# Nanobody variants against a DUF1878 domain-containing protein

The target is a DUF1878 domain-containing protein from Bacillaceae: MEDIIKRLEMLEYHQQLLIQMVDKNRHEFDWLIIKNRLTKEETAEFFELCEELNKKYQEQKADGFVFHVPLFQEFEKRLHSKLDCKEVIAACIKQGLYKELMIQLYKNLSN

The starting nanobody, numbered sequentially along its chain: QVQLQESGGGLVQAGGSLRLSCAASGTTDIIPIMGWYRQAPGKQREWVAGIAYPGYTKYADFVKGRFTISRDNAKNTVFLQMNSLKPEDTAVYYCNRLIRASGESTGPWGKGTQVTVSS

This is the structural model for those sequences.
Amino acid sequence: MEDIIKRLEMLEYHQQLLIQMVDKNRHEFDWLIIKNRLTKEETAEFFELCEELNKKYQEQKADGFVFHVPLFQEFEKRLHSKLDCKEVIAACIKQGLYKELMIQLYKNLSN
Amino acid sequence: QVQLQESGGGLVQAGGSLRLSCAASGTTDIIPIMGWYRQAPGKQREWVAGIAYPGYTKYADFVKGRFTISRDNAKNTVFLQMNSLKPEDTAVYYCNRLIRASGESTGPWGKGTQVTVSS
Repeated sequence: MEDIIKRLEMLEYHQQLLIQMVDKNRHEFDWLIIKNRLTKEETAEFFELCEELNKKYQEQKADGFVFHVPLFQEFEKRLHSKLDCKEVIAACIKQGLYKELMIQLYKNLSN
Repeated sequence: QVQLQESGGGLVQAGGSLRLSCAASGTTDIIPIMGWYRQAPGKQREWVAGIAYPGYTKYADFVKGRFTISRDNAKNTVFLQMNSLKPEDTAVYYCNRLIRASGESTGPWGKGTQVTVSS
């Protein structure tokens, strides 16, 4: 128990130092993982959602019709509660994660 | 547009090692979920391993510590280090974009890279 607590405190200390050293440019999504404390599994779940939506988007694009409002509504409904929809769309565009899809979703960010 | 190229296959004796590579081209985006499949003659293609950005990995049960998937996120390149190779590992190995690190490929398939393990 105490050995685990000491190890966690050491890792948190090293993390604080690394955060001060990091240039967040080109790592906007990675920063959201850290800030919102997503686990590896939760991050993988986010990418699974994006892969599913990207497949739908590519199929619709090939058919000549993209229904971007329904794509956005599904993304918003299924997005992990730790992530803010506007923030994560912007971060993915900046970091180059599903950029084409996210630009489509960006069109539906509010008013 | 996005093209995946497999390489690193070859002929090796049982117990040997090979390192496969999968290089993505035609995009500047990070490809978040990628993985490896294999297909022996007359058999169905089967999932071997998957990796989700930045390093979340999953393996098929038959791998059990013999193979390691890794990625170079800066270059959209995925590797499969195969150790302790057995004749039953003989197959064409394919990389692909995945929907889930535990399988479920997006297709389409490339030419793959042949791995042949002699006894």

All structures and binding outcomes here are computed predictions, and none has been measured.

1. L98Q, in the nanobody's CDR3, is predicted to weaken binding greatly. The leucine only grazes target E51, yet with glutamine the nanobody can no longer be placed reliably on the target. So marginal a contact does not explain the loss. The starting design remains the current lead.

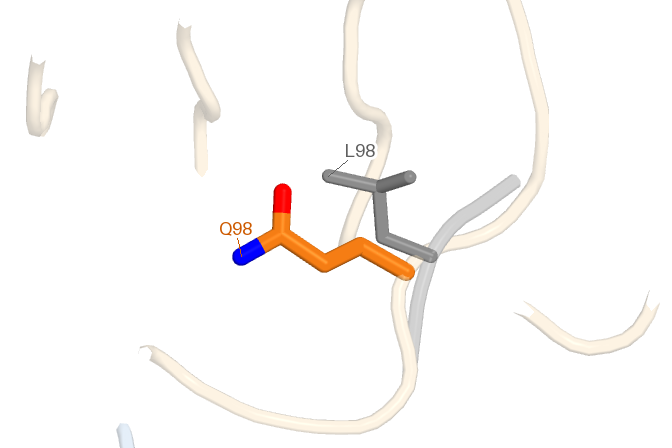
L98Q, with the old side chain in gray and the new one in orange; target residues, blue in the close-ups, are too distant to appear here. Dashes in these pictures mark polar contacts in a single prediction; the description keeps to bonds found in a majority of the models.

2. With Y53T, Y56H, R97Y and L98T, computed binding goes down sharply, and no dependable pose emerges. In the current lead, CDR2's Y53 hydrogen-bonds to target D30 and Q95 and rests against D30 and F47, while Y56 lies across target K40, E41 and A44. CDR3's R97 forms a salt bridge with target E51. Shrinking both tyrosines and removing that charge could each hurt, but their effects cannot be separated.

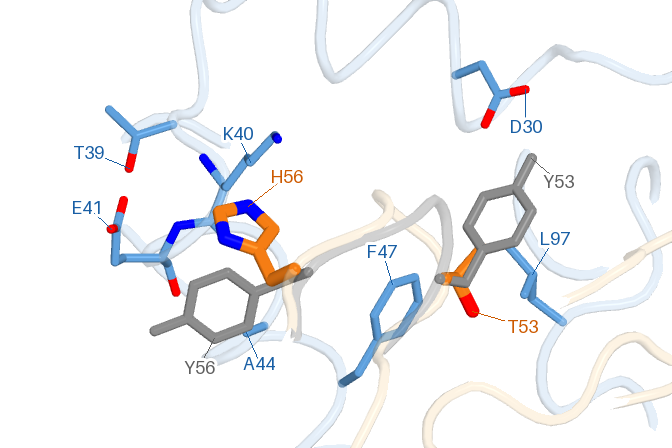
Y56H and Y53T, laid onto the earlier design's pose, near target D30, K40, E41, A44 and F47.

3. I99L leaves predicted binding essentially unchanged. Leucine sits against target E51 just as isoleucine does, which suggests that this CDR3 position is indifferent to where the side chain branches. The substitution is not kept.

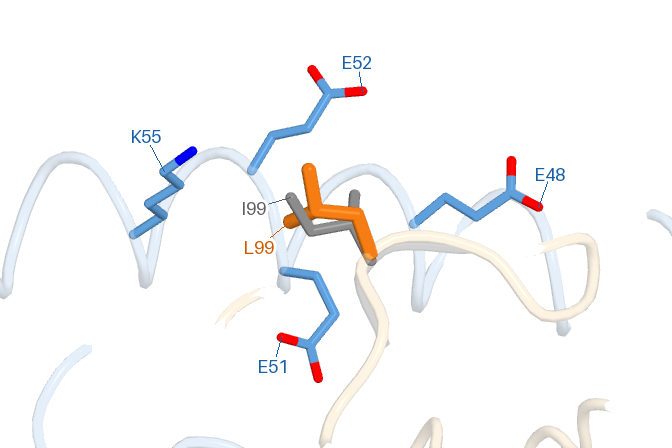
I99L beside target E48, E51, E52 and K55.

4. The combination of D29E, P32F, I33V and L98M is expected to be a much weaker binder, and its position on the target is uncertain. In the current lead's CDR1, D29 contacts target G96 and hydrogen-bonds to the backbone of target K99. P32 nestles against target F47 and Y98, and I33 against F47, E48 and E51. The substitutions are mostly conservative, so the bulky ring replacing proline is a plausible culprit, though it is not isolated.

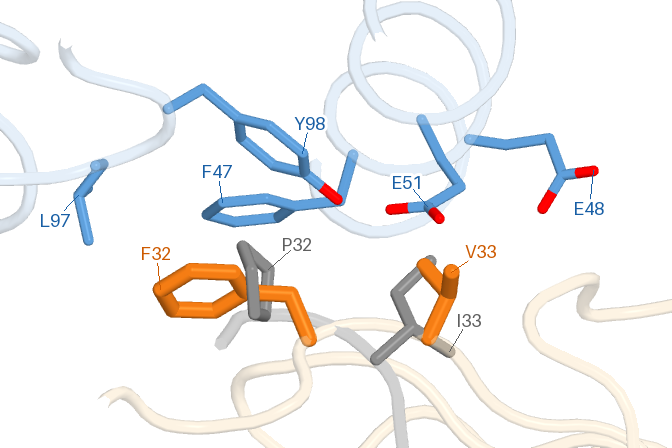
P32F and I33V with target F47, E48, E51, L97 and Y98.

5. D29E, Y53G, L98F and A101I together are predicted to destabilize the complex. E29 still reaches target G96 but loses the bond to the K99 backbone, and the neighboring binder I30 loses its backbone hydrogen bond to G96 and its contact with target L97. Glycine at 53 gives up the tyrosine's bonds and only brushes target F47, while F98 stays peripheral. There are gains: I101 makes a backbone hydrogen bond to target E48, binder A52 meets target A44, and binder I99 reaches target E52 and K55. These apparently cannot offset the losses in CDR1 and CDR2.

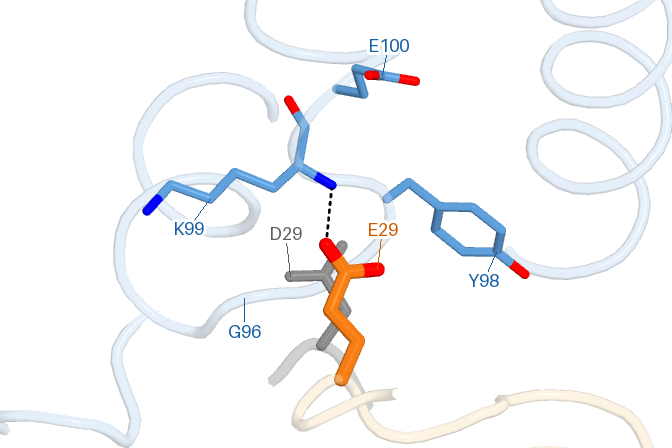
D29E next to target G96, Y98, K99 and E100.

6. D29S, I30S, I99G and R100G lower computed binding steeply, leaving no credible pose. In the current lead, D29 and I30 hold the target loop from G96 to K99, I99 leans on target E51, and R100 forms salt bridges with target E48 and E52. Trimming all of them probably loosens both ends of the interface at once.

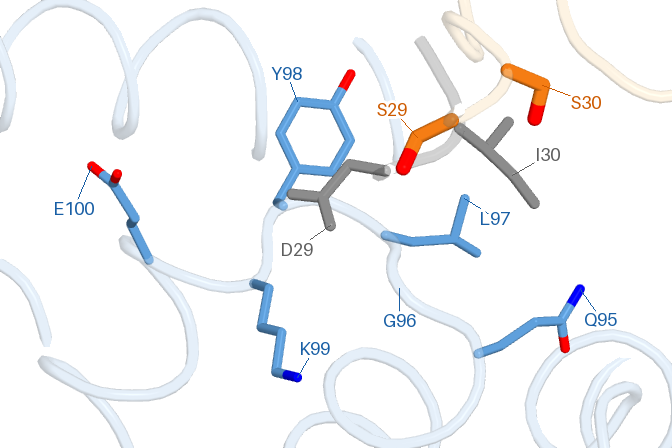
D29S and I30S along the target segment from Q95 to E100.

7. A variant with D29Y, A52P, Y56R and R97Y is predicted to bind far more weakly. Its pose is unresolved, so only the old contacts offer clues. It replaces the aspartate that bonds to the target K99 backbone and the arginine paired with target E51. It also puts a positive charge near target K40, and a proline, which may strain CDR2, beside target A44.

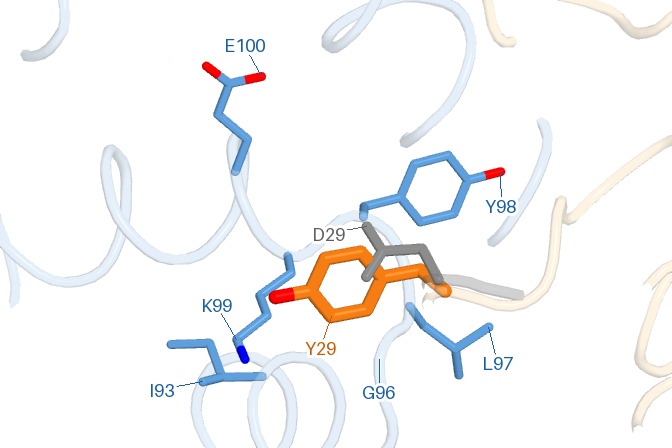
D29Y, laid onto the earlier design's pose, near target I93 and G96 to E100.

8. D29S, I30S and I99A are predicted to weaken binding. S29 makes no lasting contact, S30 merely skims target G96 and L97, and A99 hardly reaches target E48 and E51. The small side chains seem unable to hold these surfaces. The loss is milder than in variant 6, perhaps because binder R100 survives, although position 99 also differs.

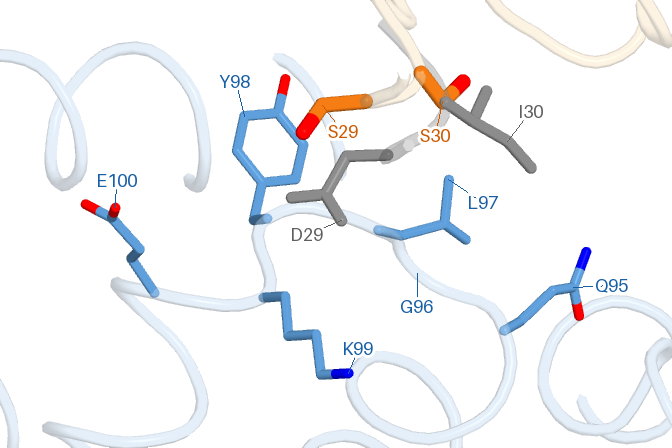
I30S and D29S facing target Q95 to E100.

9. With I33L, computed binding stays about level. Leucine covers the same target residues, F47, E48 and E51. Binder A101 gains a backbone hydrogen bond to target E48 while binder I99 loses touch with E51, changes that may cancel. The starting design is still the current lead.

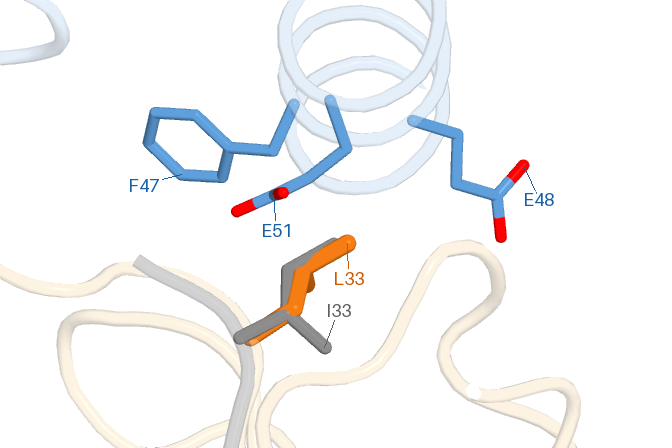
I33L against target F47, E48 and E51.

10. R97K is predicted to destabilize the complex. Lysine keeps the positive charge but makes no persistent target contact, so the salt bridge to target E51 disappears. Binder D29 also loses its bond to the target K99 backbone, although binder A52 gains contact with target A44. This single substitution suggests that charge alone is insufficient, and that arginine's reach and broad guanidinium group matter.

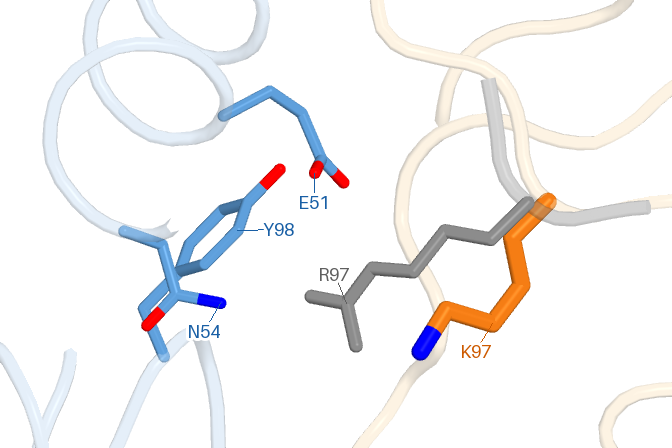
R97K near target E51, N54 and Y98.

11. For P32T, R97T, L98F and R100N, computed binding drops a long way, and no pose can be trusted. The variant removes the proline seated against target F47 and Y98, along with the arginines that pair with target E48, E51 and E52. Such an acidic helix face is probably a poor match for the neutral replacements.

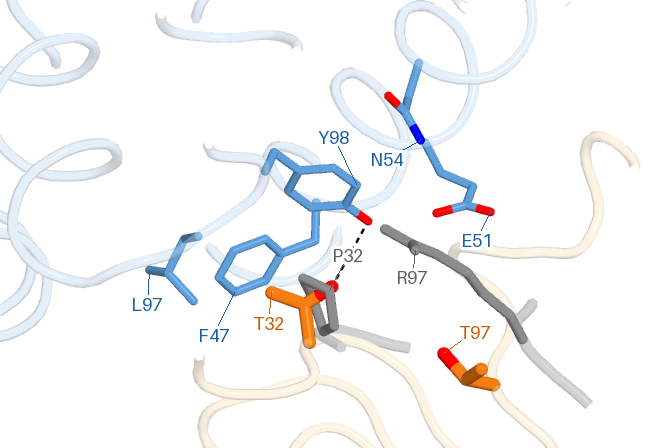
P32T and R97T with target F47, E51, N54, L97 and Y98.

12. A101V is predicted to strengthen binding. Alanine has only a glancing contact with target E48, whereas valine hydrogen-bonds to it through the main chain. The branched side chain may steady CDR3 in a suitable conformation. The bond alone is no guarantee, since it also appears in variants 5 and 9. This variant becomes the current lead.

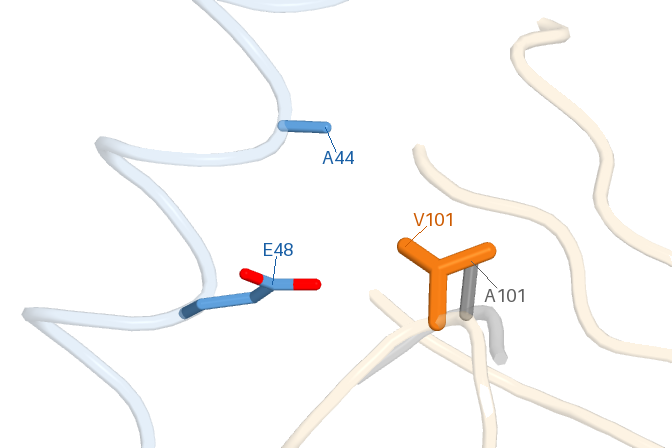
A101V beside target A44 and E48.

13. Adding I33L, G55S, I99L and T106N is predicted to stabilize the complex further. N106 hydrogen-bonds to target E51, which threonine scarcely reaches, and L99 spans target E51 and K55. L33 keeps target F47 and E48 but leaves E51, S55 has no regular partner, and binder R100 loses its salt bridge to E48. I33L and I99L were each neutral on the starting design, making the asparagine's bond an attractive but unproven explanation. All four substitutions pass into the current lead.

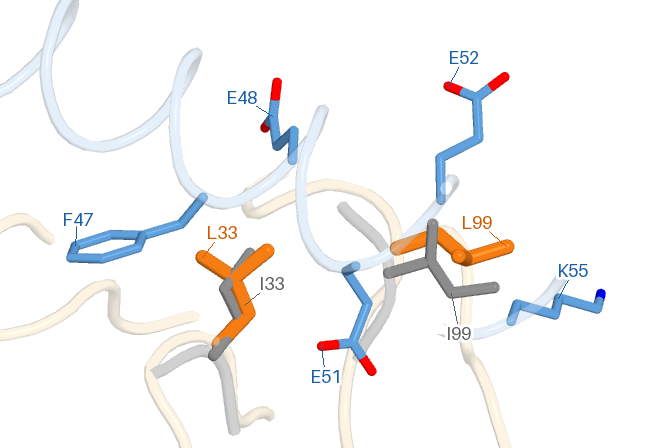
I33L and I99L among target F47, E48, E51, E52 and K55.

14. I30T, L33F, Y53S and R100A give what is expected to be a far weaker binder, and it docks differently. T30 lets go of target G96 and L97, and F33 lies against target L97 and Y98 instead of F47 and E48. S53 lacks the tyrosine's hydrogen bonds, and A100 sits by target Y98 with no salt bridge to E52. The altered pose probably reflects the loss of several anchors together.

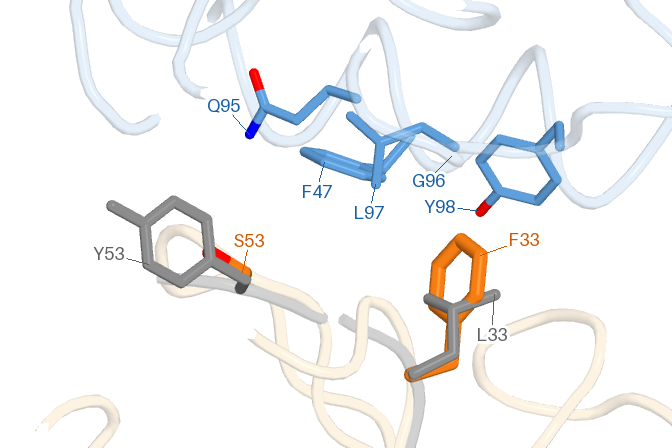
L33F and Y53S, with the old binder laid onto the new pose, near target F47 and Q95 to Y98.

15. With L98Q, S102T and S105A, computed binding goes up. Q98 only grazes target E51, and positions 102 and 105 make no sustained contact before or after. Elsewhere, binder L99 gains contact with target E52, and binder R100 is no longer close to the like charge of target R78, hinting at a subtle adjustment of CDR3. L98Q was very costly alone in variant 1, so its effect evidently depends on the surrounding sequence. This variant is now the current lead.

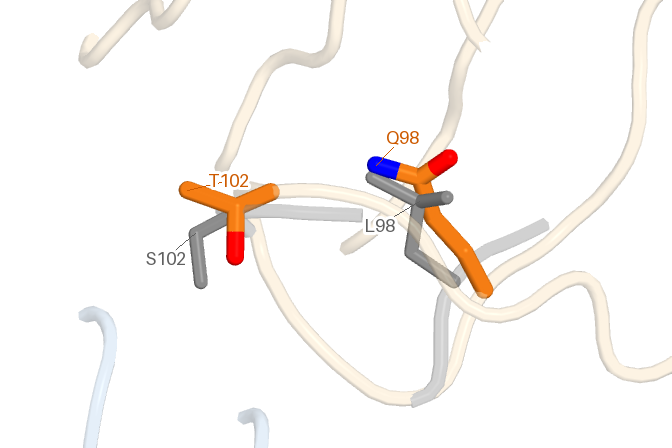
L98Q and S102T, with no target residue near enough to be drawn.

16. L33I, Q98L and N106T, which restore the starting residues at those positions, are predicted to weaken binding. T106 loses the hydrogen bond to target E51, and L98 remains marginal. I33 regains contact with E51 and binder S55 bonds to target K40, apparently without compensating. This supports a role for N106, though again it does not change alone.

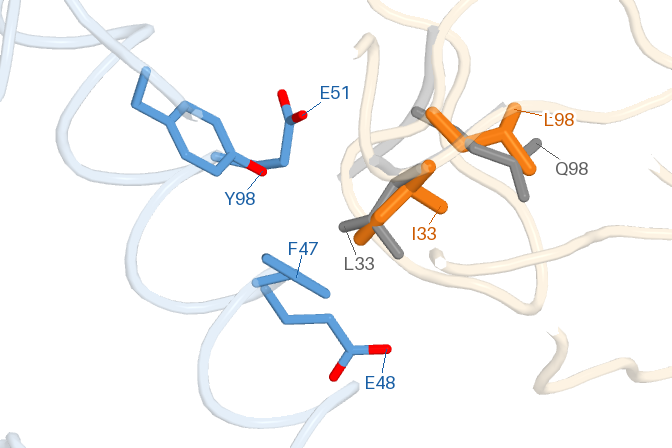
L33I and Q98L near target F47, E48, E51 and Y98.

17. I30Y, R97L, L99Y and N106I are predicted to destabilize the complex severely. Y30 preserves the backbone bond to target G96 and the contact with L97, and Y99 lies against target E51 and K55. However, L97 of the binder cannot make the salt bridge to E51, nor I106 the hydrogen bond. Depriving that carboxylate of its polar partners is the likeliest cause.

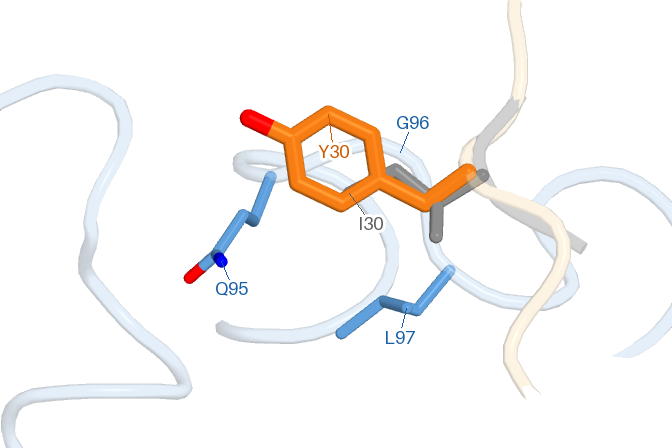
I30Y beside target Q95, G96 and L97.

18. P32I sends computed binding sharply down. Isoleucine still meets target F47 and Y98, but binder D29 loses its hold on target G96 and K99, and binder I30 loses its backbone bond to G96. Proline's ring probably shapes CDR1 so that these neighbors line up with the target loop, something hydrophobic bulk cannot replace.

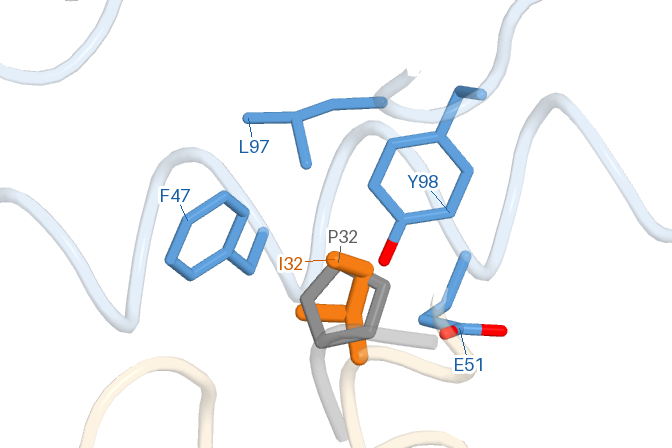
P32I with target F47, E51, L97 and Y98.

The best design is variant 15, which carries I33L, G55S, L98Q, I99L, A101V, S102T, S105A and T106N. Its interface is modelled with confidence, and it is predicted to bind far more strongly than the starting nanobody.

Its sequence is: QVQLQESGGGLVQAGGSLRLSCAASGTTDIIPLMGWYRQAPGKQREWVAGIAYPSYTKYADFVKGRFTISRDNAKNTVFLQMNSLKPEDTAVYYCNRQLRVTGEANGPWGKGTQVTVSS

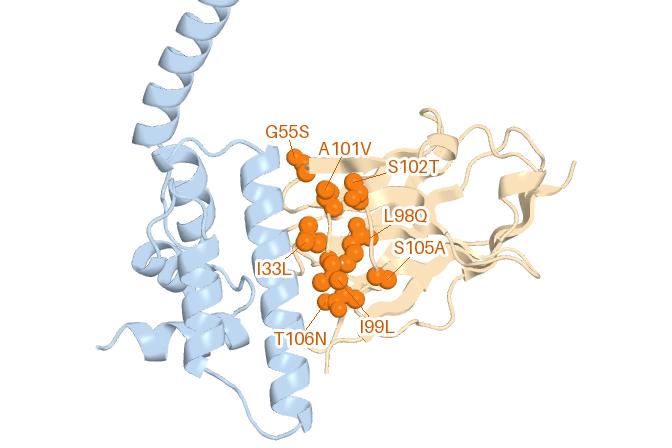
The final complex, with the target in pale blue, the binder in pale orange and the side chains that differ from the start as orange spheres.

Against this target, the predictions favor a CDR1 that fits the loop from G96 to K99 and the adjacent F47. That means aspartate at binder position 29, a sizeable hydrophobic residue at 30, proline at 32, and leucine or isoleucine at 33. In CDR2 they favor tyrosine at 53, bonding to target D30 and Q95, and at 56, covering target K40, E41 and A44, although neither was varied alone.

For the target's acidic helix face, the predictions favor arginine at binder 97 and asparagine at 106 as partners for E51, and arginine at 100 for E52. Leucine or isoleucine suits 99, and valine at 101 offers its backbone to target E48. They disfavor replacing P32, exchanging R97 even for lysine, shrinking the main contact residues, and leaving E51 without polar partners. Binder position 98 hardly meets the target, but a substitution there needs to be judged in the context of the whole sequence.